# Fitting a nanobody to the helices of a repeat protein

The starting design is a nanobody that sits against the last helices of its target, a tetratricopeptide repeat protein from Bacteroidota. All structures and binding effects here are computed, not measured.

Target: MASFERIEQIKTFLEKTPEDAFLNYALAIEYIALNKDDEAKSIFVKLIEVQPDYFATYYHLAKLYEREANDSKAIATYEAGINVTKRLGEKHALSELSAALEELTF

Starting nanobody: QVQLQESGGGLVQAGGSLRLSCAASAANFDLYPMGWYRQAPGKERAAAAAATPGGYGLAADSVKGRFTISRDNAKNTVYLQMNSLKPEDTAVYYCAARDLELRDLRYWGQGTQVTVSS

Computed backbone of the complex, before any changes:
Amino acid sequence: MASFERIEQIKTFLEKTPEDAFLNYALAIEYIALNKDDEAKSIFVKLIEVQPDYFATYYHLAKLYEREANDSKAIATYEAGINVTKRLGEKHALSELSAALEELTF
Amino acid sequence: QVQLQESGGGLVQAGGSLRLSCAASAANFDLYPMGWYRQAPGKERAAAAAATPGGYGLAADSVKGRFTISRDNAKNTVYLQMNSLKPEDTAVYYCAARDLELRDLRYWGQGTQVTVSS
Repeated sequence: MASFERIEQIKTFLEKTPEDAFLNYALAIEYIALNKDDEAKSIFVKLIEVQPDYFATYYHLAKLYEREANDSKAIATYEAGINVTKRLGEKHALSELSAALEELTF
Repeated sequence: QVQLQESGGGLVQAGGSLRLSCAASAANFDLYPMGWYRQAPGKERAAAAAATPGGYGLAADSVKGRFTISRDNAKNTVYLQMNSLKPEDTAVYYCAARDLELRDLRYWGQGTQVTVSS
């Protein structure tokens, strides 16, 4: 399931390309699998700051905020992701973000 | 405390339009997710539309493309524009505000009747 080998491998690649969006995203996903939500959240927050168009980030960050019962930040994060995915024409991701926002808002 | 008052209900013919308003008495109205719910005769209350604090509108599948929620934070008001109305839209419509700190708490208006005749 979780793999310290995968984490170390990702970190090695990040030494060469520290701002690569997919590698940072993948690292954050590995931290989630290890129940290291704070580490994952820190990565996702930075990803949105540096690469706001990497839309895979928004769903997972919003779910982390939901897990800590911060529904205000979860809603704001889903809204930001919806804006980005609309602009980029990413219909599947838009639909998933909208469904999650509906469940949280209703 | 949040107090909500709906208005704009009434009798309308199928295919017609109606606009509901909900006036809110609330400190920090702009921080509340707002919603419209409806209860048809013999049915449970169900979500129809919601507006996030940021103003994004959401609609339930049964009314998508026909109902549009909007909000005016300067007037502490939320609206429901209902177009292409059908007899099955007949219900009491309730305005609601969700408390984000007390996750299960909602504040409700008294409801306004909408009747769609065929």

Numbering runs sequentially along each chain, without an antibody scheme. In the binder's CDR2 loop, Thr52 hydrogen-bonds to target Glu79, and Leu58 lies across target Leu101, Glu102 and Thr105. In CDR3, Arg98 and Arg103 form salt bridges with target Asp71. Binder Ala47, Ala50 and Arg106 meet the target's terminal Phe106.

## CDR1 and the Glu79 patch

Q: Binder Pro33 only grazes target Ile75 and Thr105, and binder Tyr56 hardly reaches target Glu79. What do P33V and Y56F do?

A: Predicted affinity increases sharply, and this candidate becomes the working design. Val33 rests on target Thr105, and Phe56 on target Glu79 and Ile82. Closer nonpolar packing probably helps, though neither replacement can claim the gain alone.

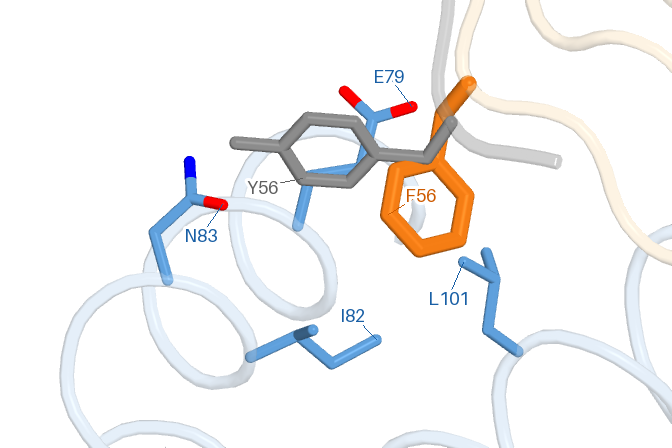
Y56F near target Glu79, Ile82, Asn83 and Leu101, with the old side chain gray, the new one orange and target residues blue. In every panel, a dashed line is a polar contact in that particular model; a bond that most other predictions lack is treated as absent in the text.

Q: Phe56 covers target Glu79 and Ile82, while Arg103 touches target Ala69 and pairs with Asp71. How do F56Y and R103K fare?

A: Predicted affinity decreases. Tyr56 keeps the ring's contacts and adds target Leu101, but Lys103 finds no lasting partner, and binder Leu58 leaves target Thr105. The shorter lysine may be unable to reproduce arginine's salt bridge.

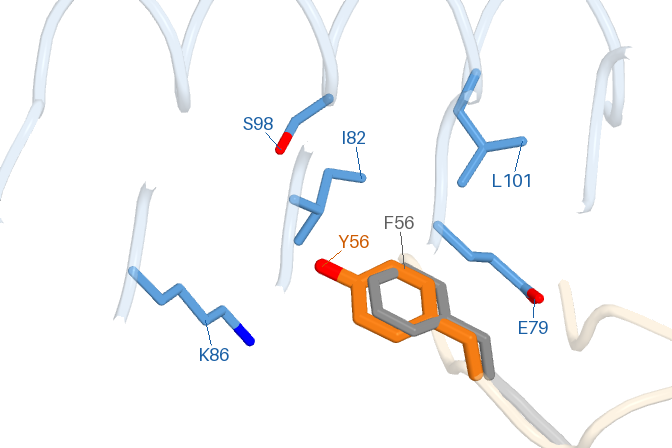
F56Y beside target Glu79, Ile82 and Leu101.

Q: Thr52 touches target Ile75 and hydrogen-bonds to Glu79, and Arg103 pairs with target Asp71. What follows from T52D and R103Y?

A: A large decrease in predicted affinity follows, with no reliable placement of the nanobody. Plausibly, aspartate repels target Glu79 while tyrosine gives up the attraction to Asp71.

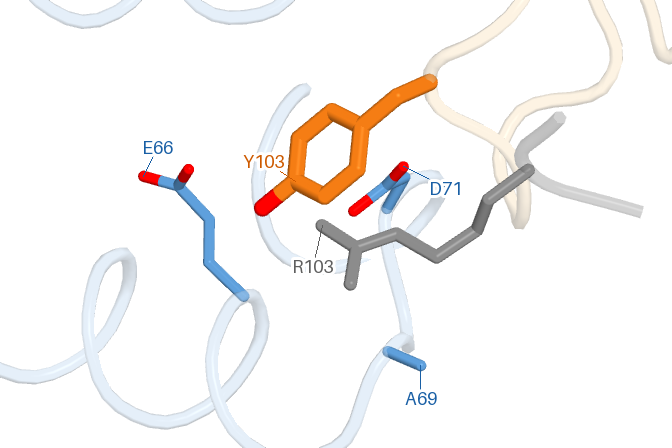
R103Y laid onto the earlier design's pose, near target Glu66, Ala69 and Asp71.

## CDR2 and the target's tail

Q: Leu58 lies against target Leu101, Thr105 and Phe106, and Ala59 brushes target Glu102 and Phe106. What about L58P with A59V?

A: The pair decreases predicted affinity. Pro58 meets target Glu102 and Phe106 but misses Leu101 and Thr105, and Val59 only skims Phe106. Proline probably lacks leucine's reach and may strain the backbone.

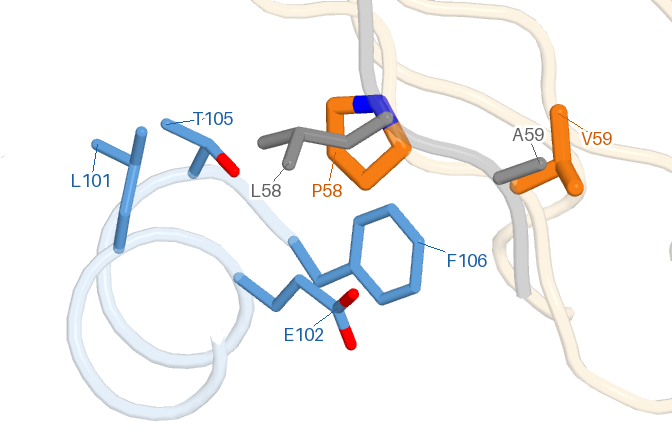
L58P and A59V beside target Leu101, Glu102, Thr105 and Phe106.

Q: With Leu58 on that same patch and Arg103 at target Ala69 and Asp71, what do L58I and R103W bring?

A: Predicted affinity decreases steeply. Ile58 keeps leucine's partners and adds target Glu102, whereas Trp103 makes no stable contact. The lost salt bridge is the likelier cause.

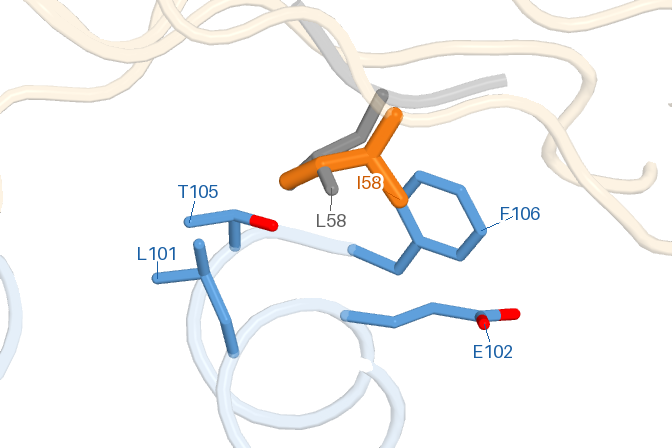
L58I with target Leu101, Glu102, Thr105 and Phe106.

Q: Ala50 sits against target Thr105 and Phe106, and Thr52 against target Ile75 and Glu79. What happens with A50W and T52Y?

A: Predicted affinity decreases greatly, and the nanobody docks elsewhere. Trp50 meets target Arg6, while Tyr52 lies on target Phe22, Ala26 and Ile29 and hydrogen-bonds to Glu30. The original interface probably lacks room for both rings.

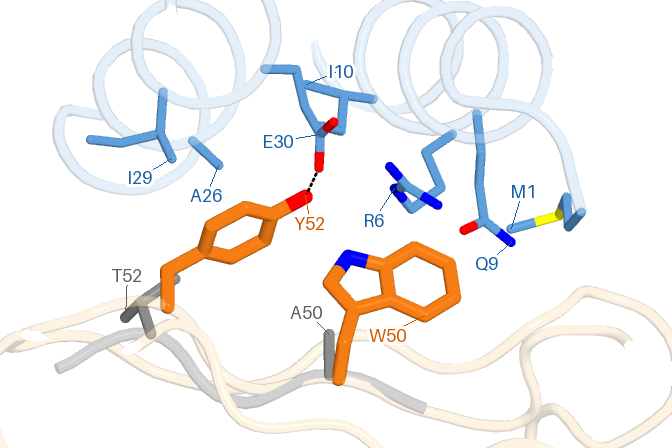
T52Y and A50W near target Arg6, Ala26, Ile29 and Glu30, with the old binder laid onto the new pose.

## Across the three loops

Q: Phe56 rests on target Glu79 and Ile82, and Arg98 links target Asp71 with the Leu104 backbone. How do F56H and R98L affect things?

A: Predicted affinity decreases sharply, and no dependable pose emerges. Leucine's side chain can make neither of arginine's polar bonds, and histidine is less hydrophobic than phenylalanine, so both may contribute.

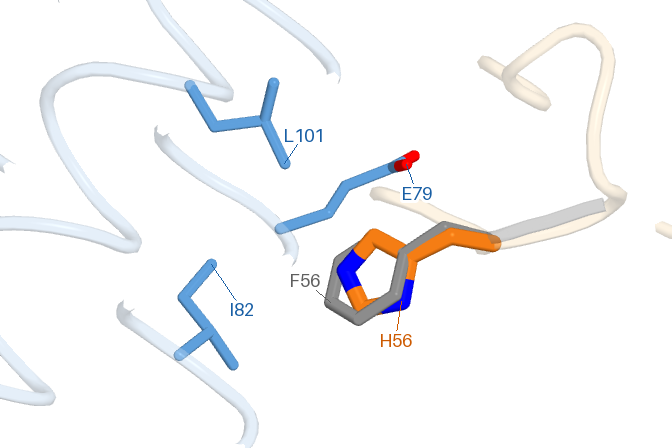
F56H laid onto the earlier design's pose, near target Glu79, Ile82 and Leu101.

Q: Val33 touches target Thr105, and Thr52 holds target Ile75 and Glu79. What comes of V33L and T52R?

A: This candidate shows a large decrease in predicted affinity, and its placement is uncertain. Although arginine complements a glutamate's charge, the two larger side chains may crowd a close fit.

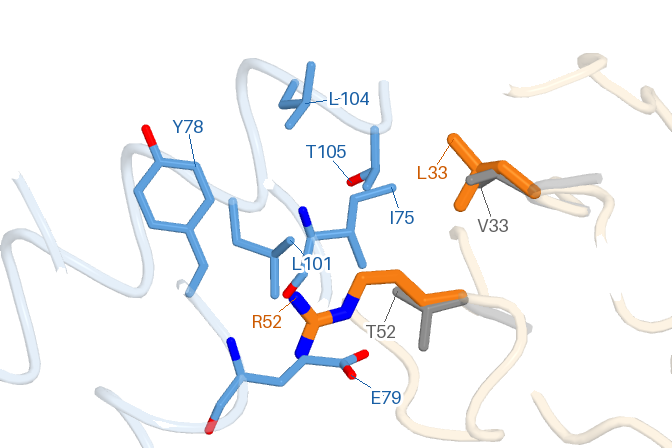
T52R and V33L laid onto the earlier design's pose, near target Ile75, Glu79 and Thr105.

Q: Phe56 covers target Glu79 and Ile82, and Leu58 covers target Leu101, Thr105 and Phe106. Where do F56A and L58S lead?

A: Predicted affinity decreases markedly. Ala56 retains only target Glu79, and Ser58 meets target Glu102 and Phe106. A new salt bridge from binder Lys64 to target Glu102 apparently cannot repay the lost hydrophobic contact with Ile82 and Leu101.

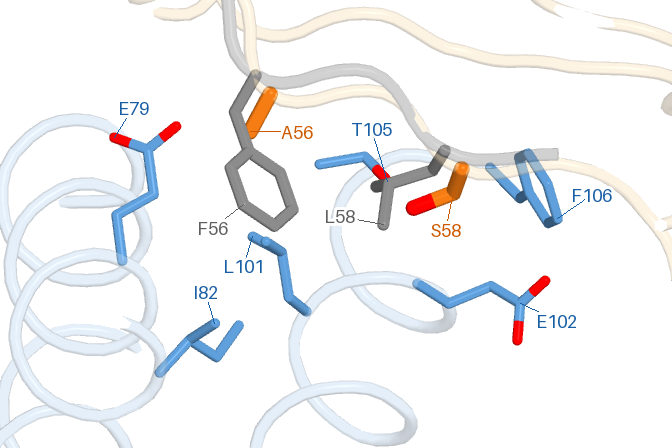
L58S and F56A with target Glu79, Ile82, Leu101, Glu102 and Phe106.

## CDR3 around Asp71

Q: Arg98 bonds to target Asp71 and the Leu104 backbone, while Leu100 leans on target Ile75. What do R98Y and L100Y do?

A: They decrease predicted affinity heavily, leaving no trustworthy pose. Added bulk, the missing positive charge, or both could be responsible.

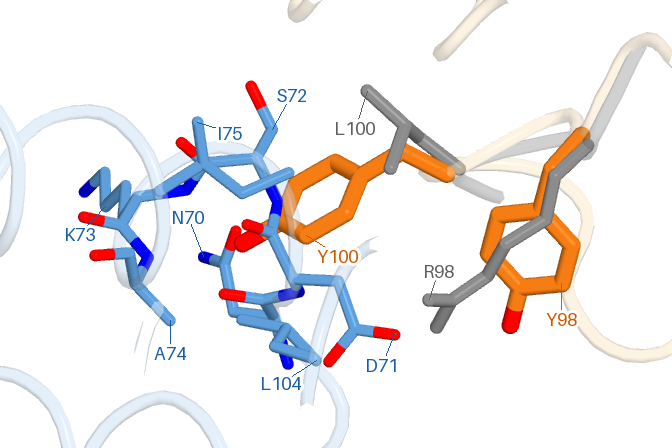
L100Y and R98Y laid onto the earlier design's pose, near target Asp71, Ser72, Ile75 and Leu104.

Q: Arg98 has those same two bonds, and its neighbor Asp99 has no regular target partner. What about R98K and D99S?

A: Predicted affinity increases, and both replacements join the working design. Lys98 keeps the hydrogen bond to target Leu104 but loses the salt bridge, Ser99 stays unengaged, and binder Arg103 packs less against target Asp71. These contacts do not explain the gain. Removing a negative charge near an acidic surface might help.

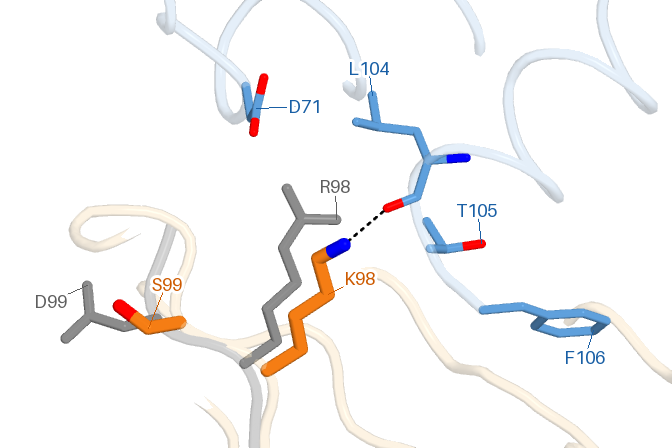
R98K and D99S near target Asp71, Leu104, Thr105 and Phe106.

Q: Ala59 just reaches target Phe106, and Leu100 now spans target Asp71, Ser72 and Ile75. How do A59G and L100H fare?

A: Predicted affinity decreases strongly, and the pose shifts. His100 merely brushes target Ser72, Gly59 stays marginal, and binder Thr52 loses its packing on target Glu79. Histidine may fit this patch poorly, and glycine may loosen the backbone.

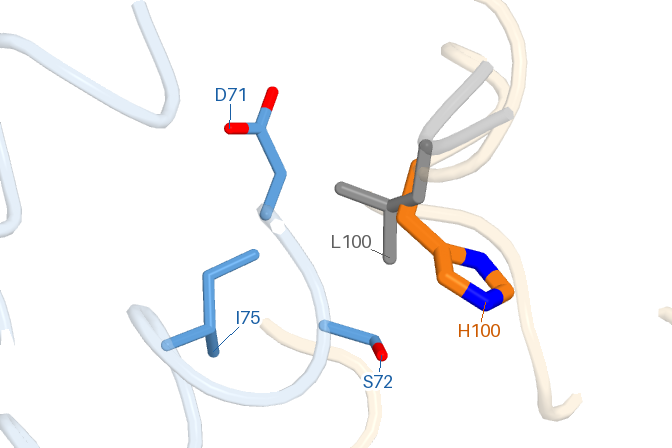
L100H beside target Asp71, Ser72 and Ile75.

## Along the Ile75 helix and its neighbor

Q: Thr52 touches target Ile75 and Leu101 and hydrogen-bonds to Glu79, while Phe56 spans target Glu79, Ile82 and Asn83. What results from T52A and F56Y?

A: The result is a decrease in predicted affinity. Ala52 keeps only packing on target Glu79. Tyr56 exchanges target Asn83 for Leu101 and hydrogen-bonds to Ser98, and the binder backbone at positions 54 to 56 bonds to target Glu79. These additions may not offset threonine's lost contacts or the cost of taking tyrosine's hydroxyl out of water.

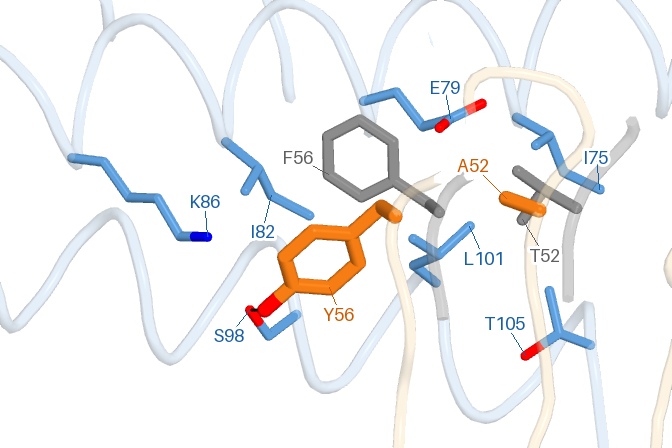
F56Y and T52A with target Ile75, Glu79, Ile82, Ser98 and Leu101.

Q: Leu100 lies over target Asp71, Ser72 and Ile75, while binder Leu102 has no consistent contact. What do L100T and L102R bring?

A: Predicted affinity holds about level, and the working design stays as it is. Thr100 touches only target Ser72, and Arg102 remains free. Leucine's wider packing may be dispensable, unless the added positive charge masks a loss.

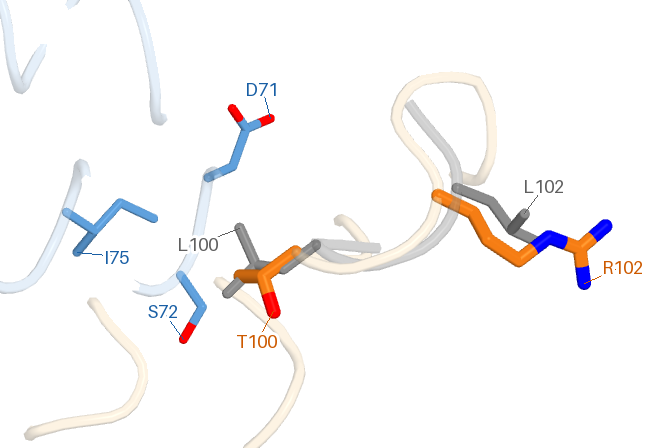
L100T and L102R near target Asp71, Ser72 and Ile75.

Q: Phe56 sits on target Glu79, Ile82 and Asn83, and Leu100 on target Asp71, Ser72 and Ile75. What happens with F56V and L100Q?

A: Predicted affinity decreases by a wide margin, and the nanobody relocates. Val56 meets target Phe13, Thr17 and Leu23, while Gln100 touches target Tyr54 and bonds to the Phe55 and Ala56 backbone. Altering two packing points together probably undermines the original site.

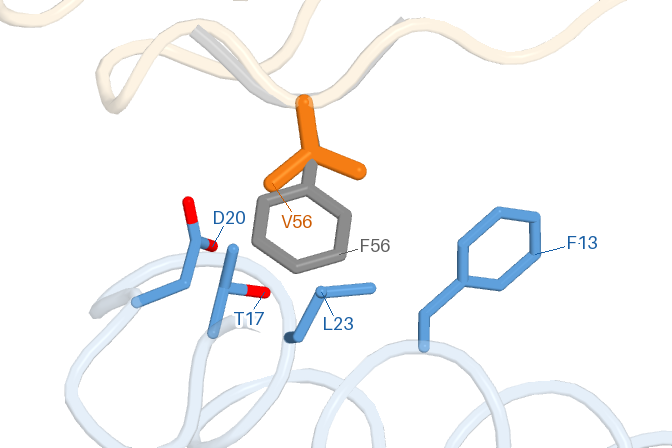
F56V near target Phe13, Thr17 and Leu23, with the old binder laid onto the new pose.

Q: Leu58 contacts target Leu101, Glu102 and Phe106, and Ala59 grazes that phenylalanine. How do L58N and A59L turn out?

A: Predicted affinity decreases. Asn58 gains a hydrogen bond to target Thr105 but loses Leu101, and Leu59 remains peripheral. As with proline and serine at position 58, uncovering target Leu101 seems costly.

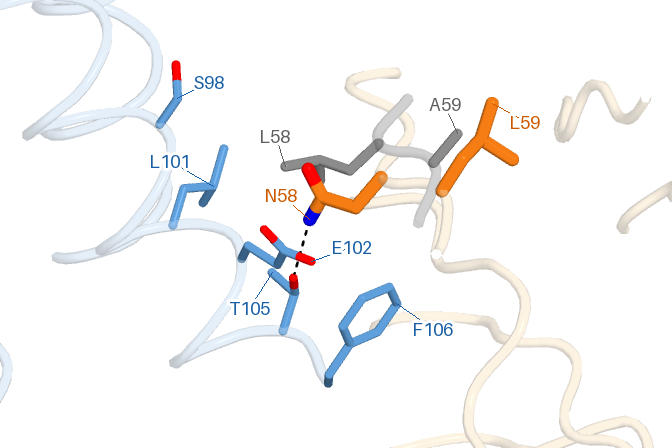
L58N and A59L beside target Leu101, Glu102, Thr105 and Phe106.

## The whole interface

The best design carries P33V, Y56F, R98K and D99S. Its predicted affinity is far above the starting design's, and its modelled interface is moderately confident.

Final nanobody: QVQLQESGGGLVQAGGSLRLSCAASAANFDLYVMGWYRQAPGKERAAAAAATPGGFGLAADSVKGRFTISRDNAKNTVYLQMNSLKPEDTAVYYCAAKSLELRDLRYWGQGTQVTVSS

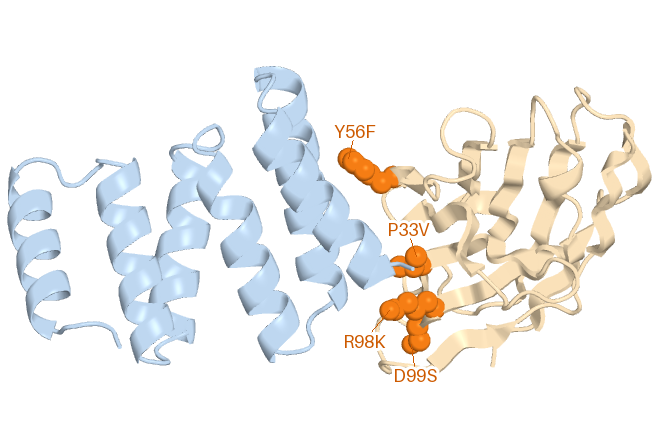
The final complex, with the target pale blue, the binder pale orange and side chains that differ from the start as orange spheres.

Because the replacements come in pairs, preferences at single positions are inferences. The predictions favor hydrophobic cover from binder Val33 on target Thr105, Phe56 on target Ile82, and Leu58 on target Leu101, with small alanines at 47 and 50 against target Phe106. They also favor specific polar links: compact Thr52 to target Glu79, Arg103 to target Asp71, and Lys98 and Arg106 to the backbone of the target's tail. Neutral Ser99 goes well with Lys98, and position 100 accepts leucine or, alongside Arg102, threonine.

The predictions disfavor bulk at binder positions 50 and 52, charge at 52, small side chains at 56, polar ones or proline at 58, rings at 100, and giving up either the positive charge at 98 or the arginine at 103.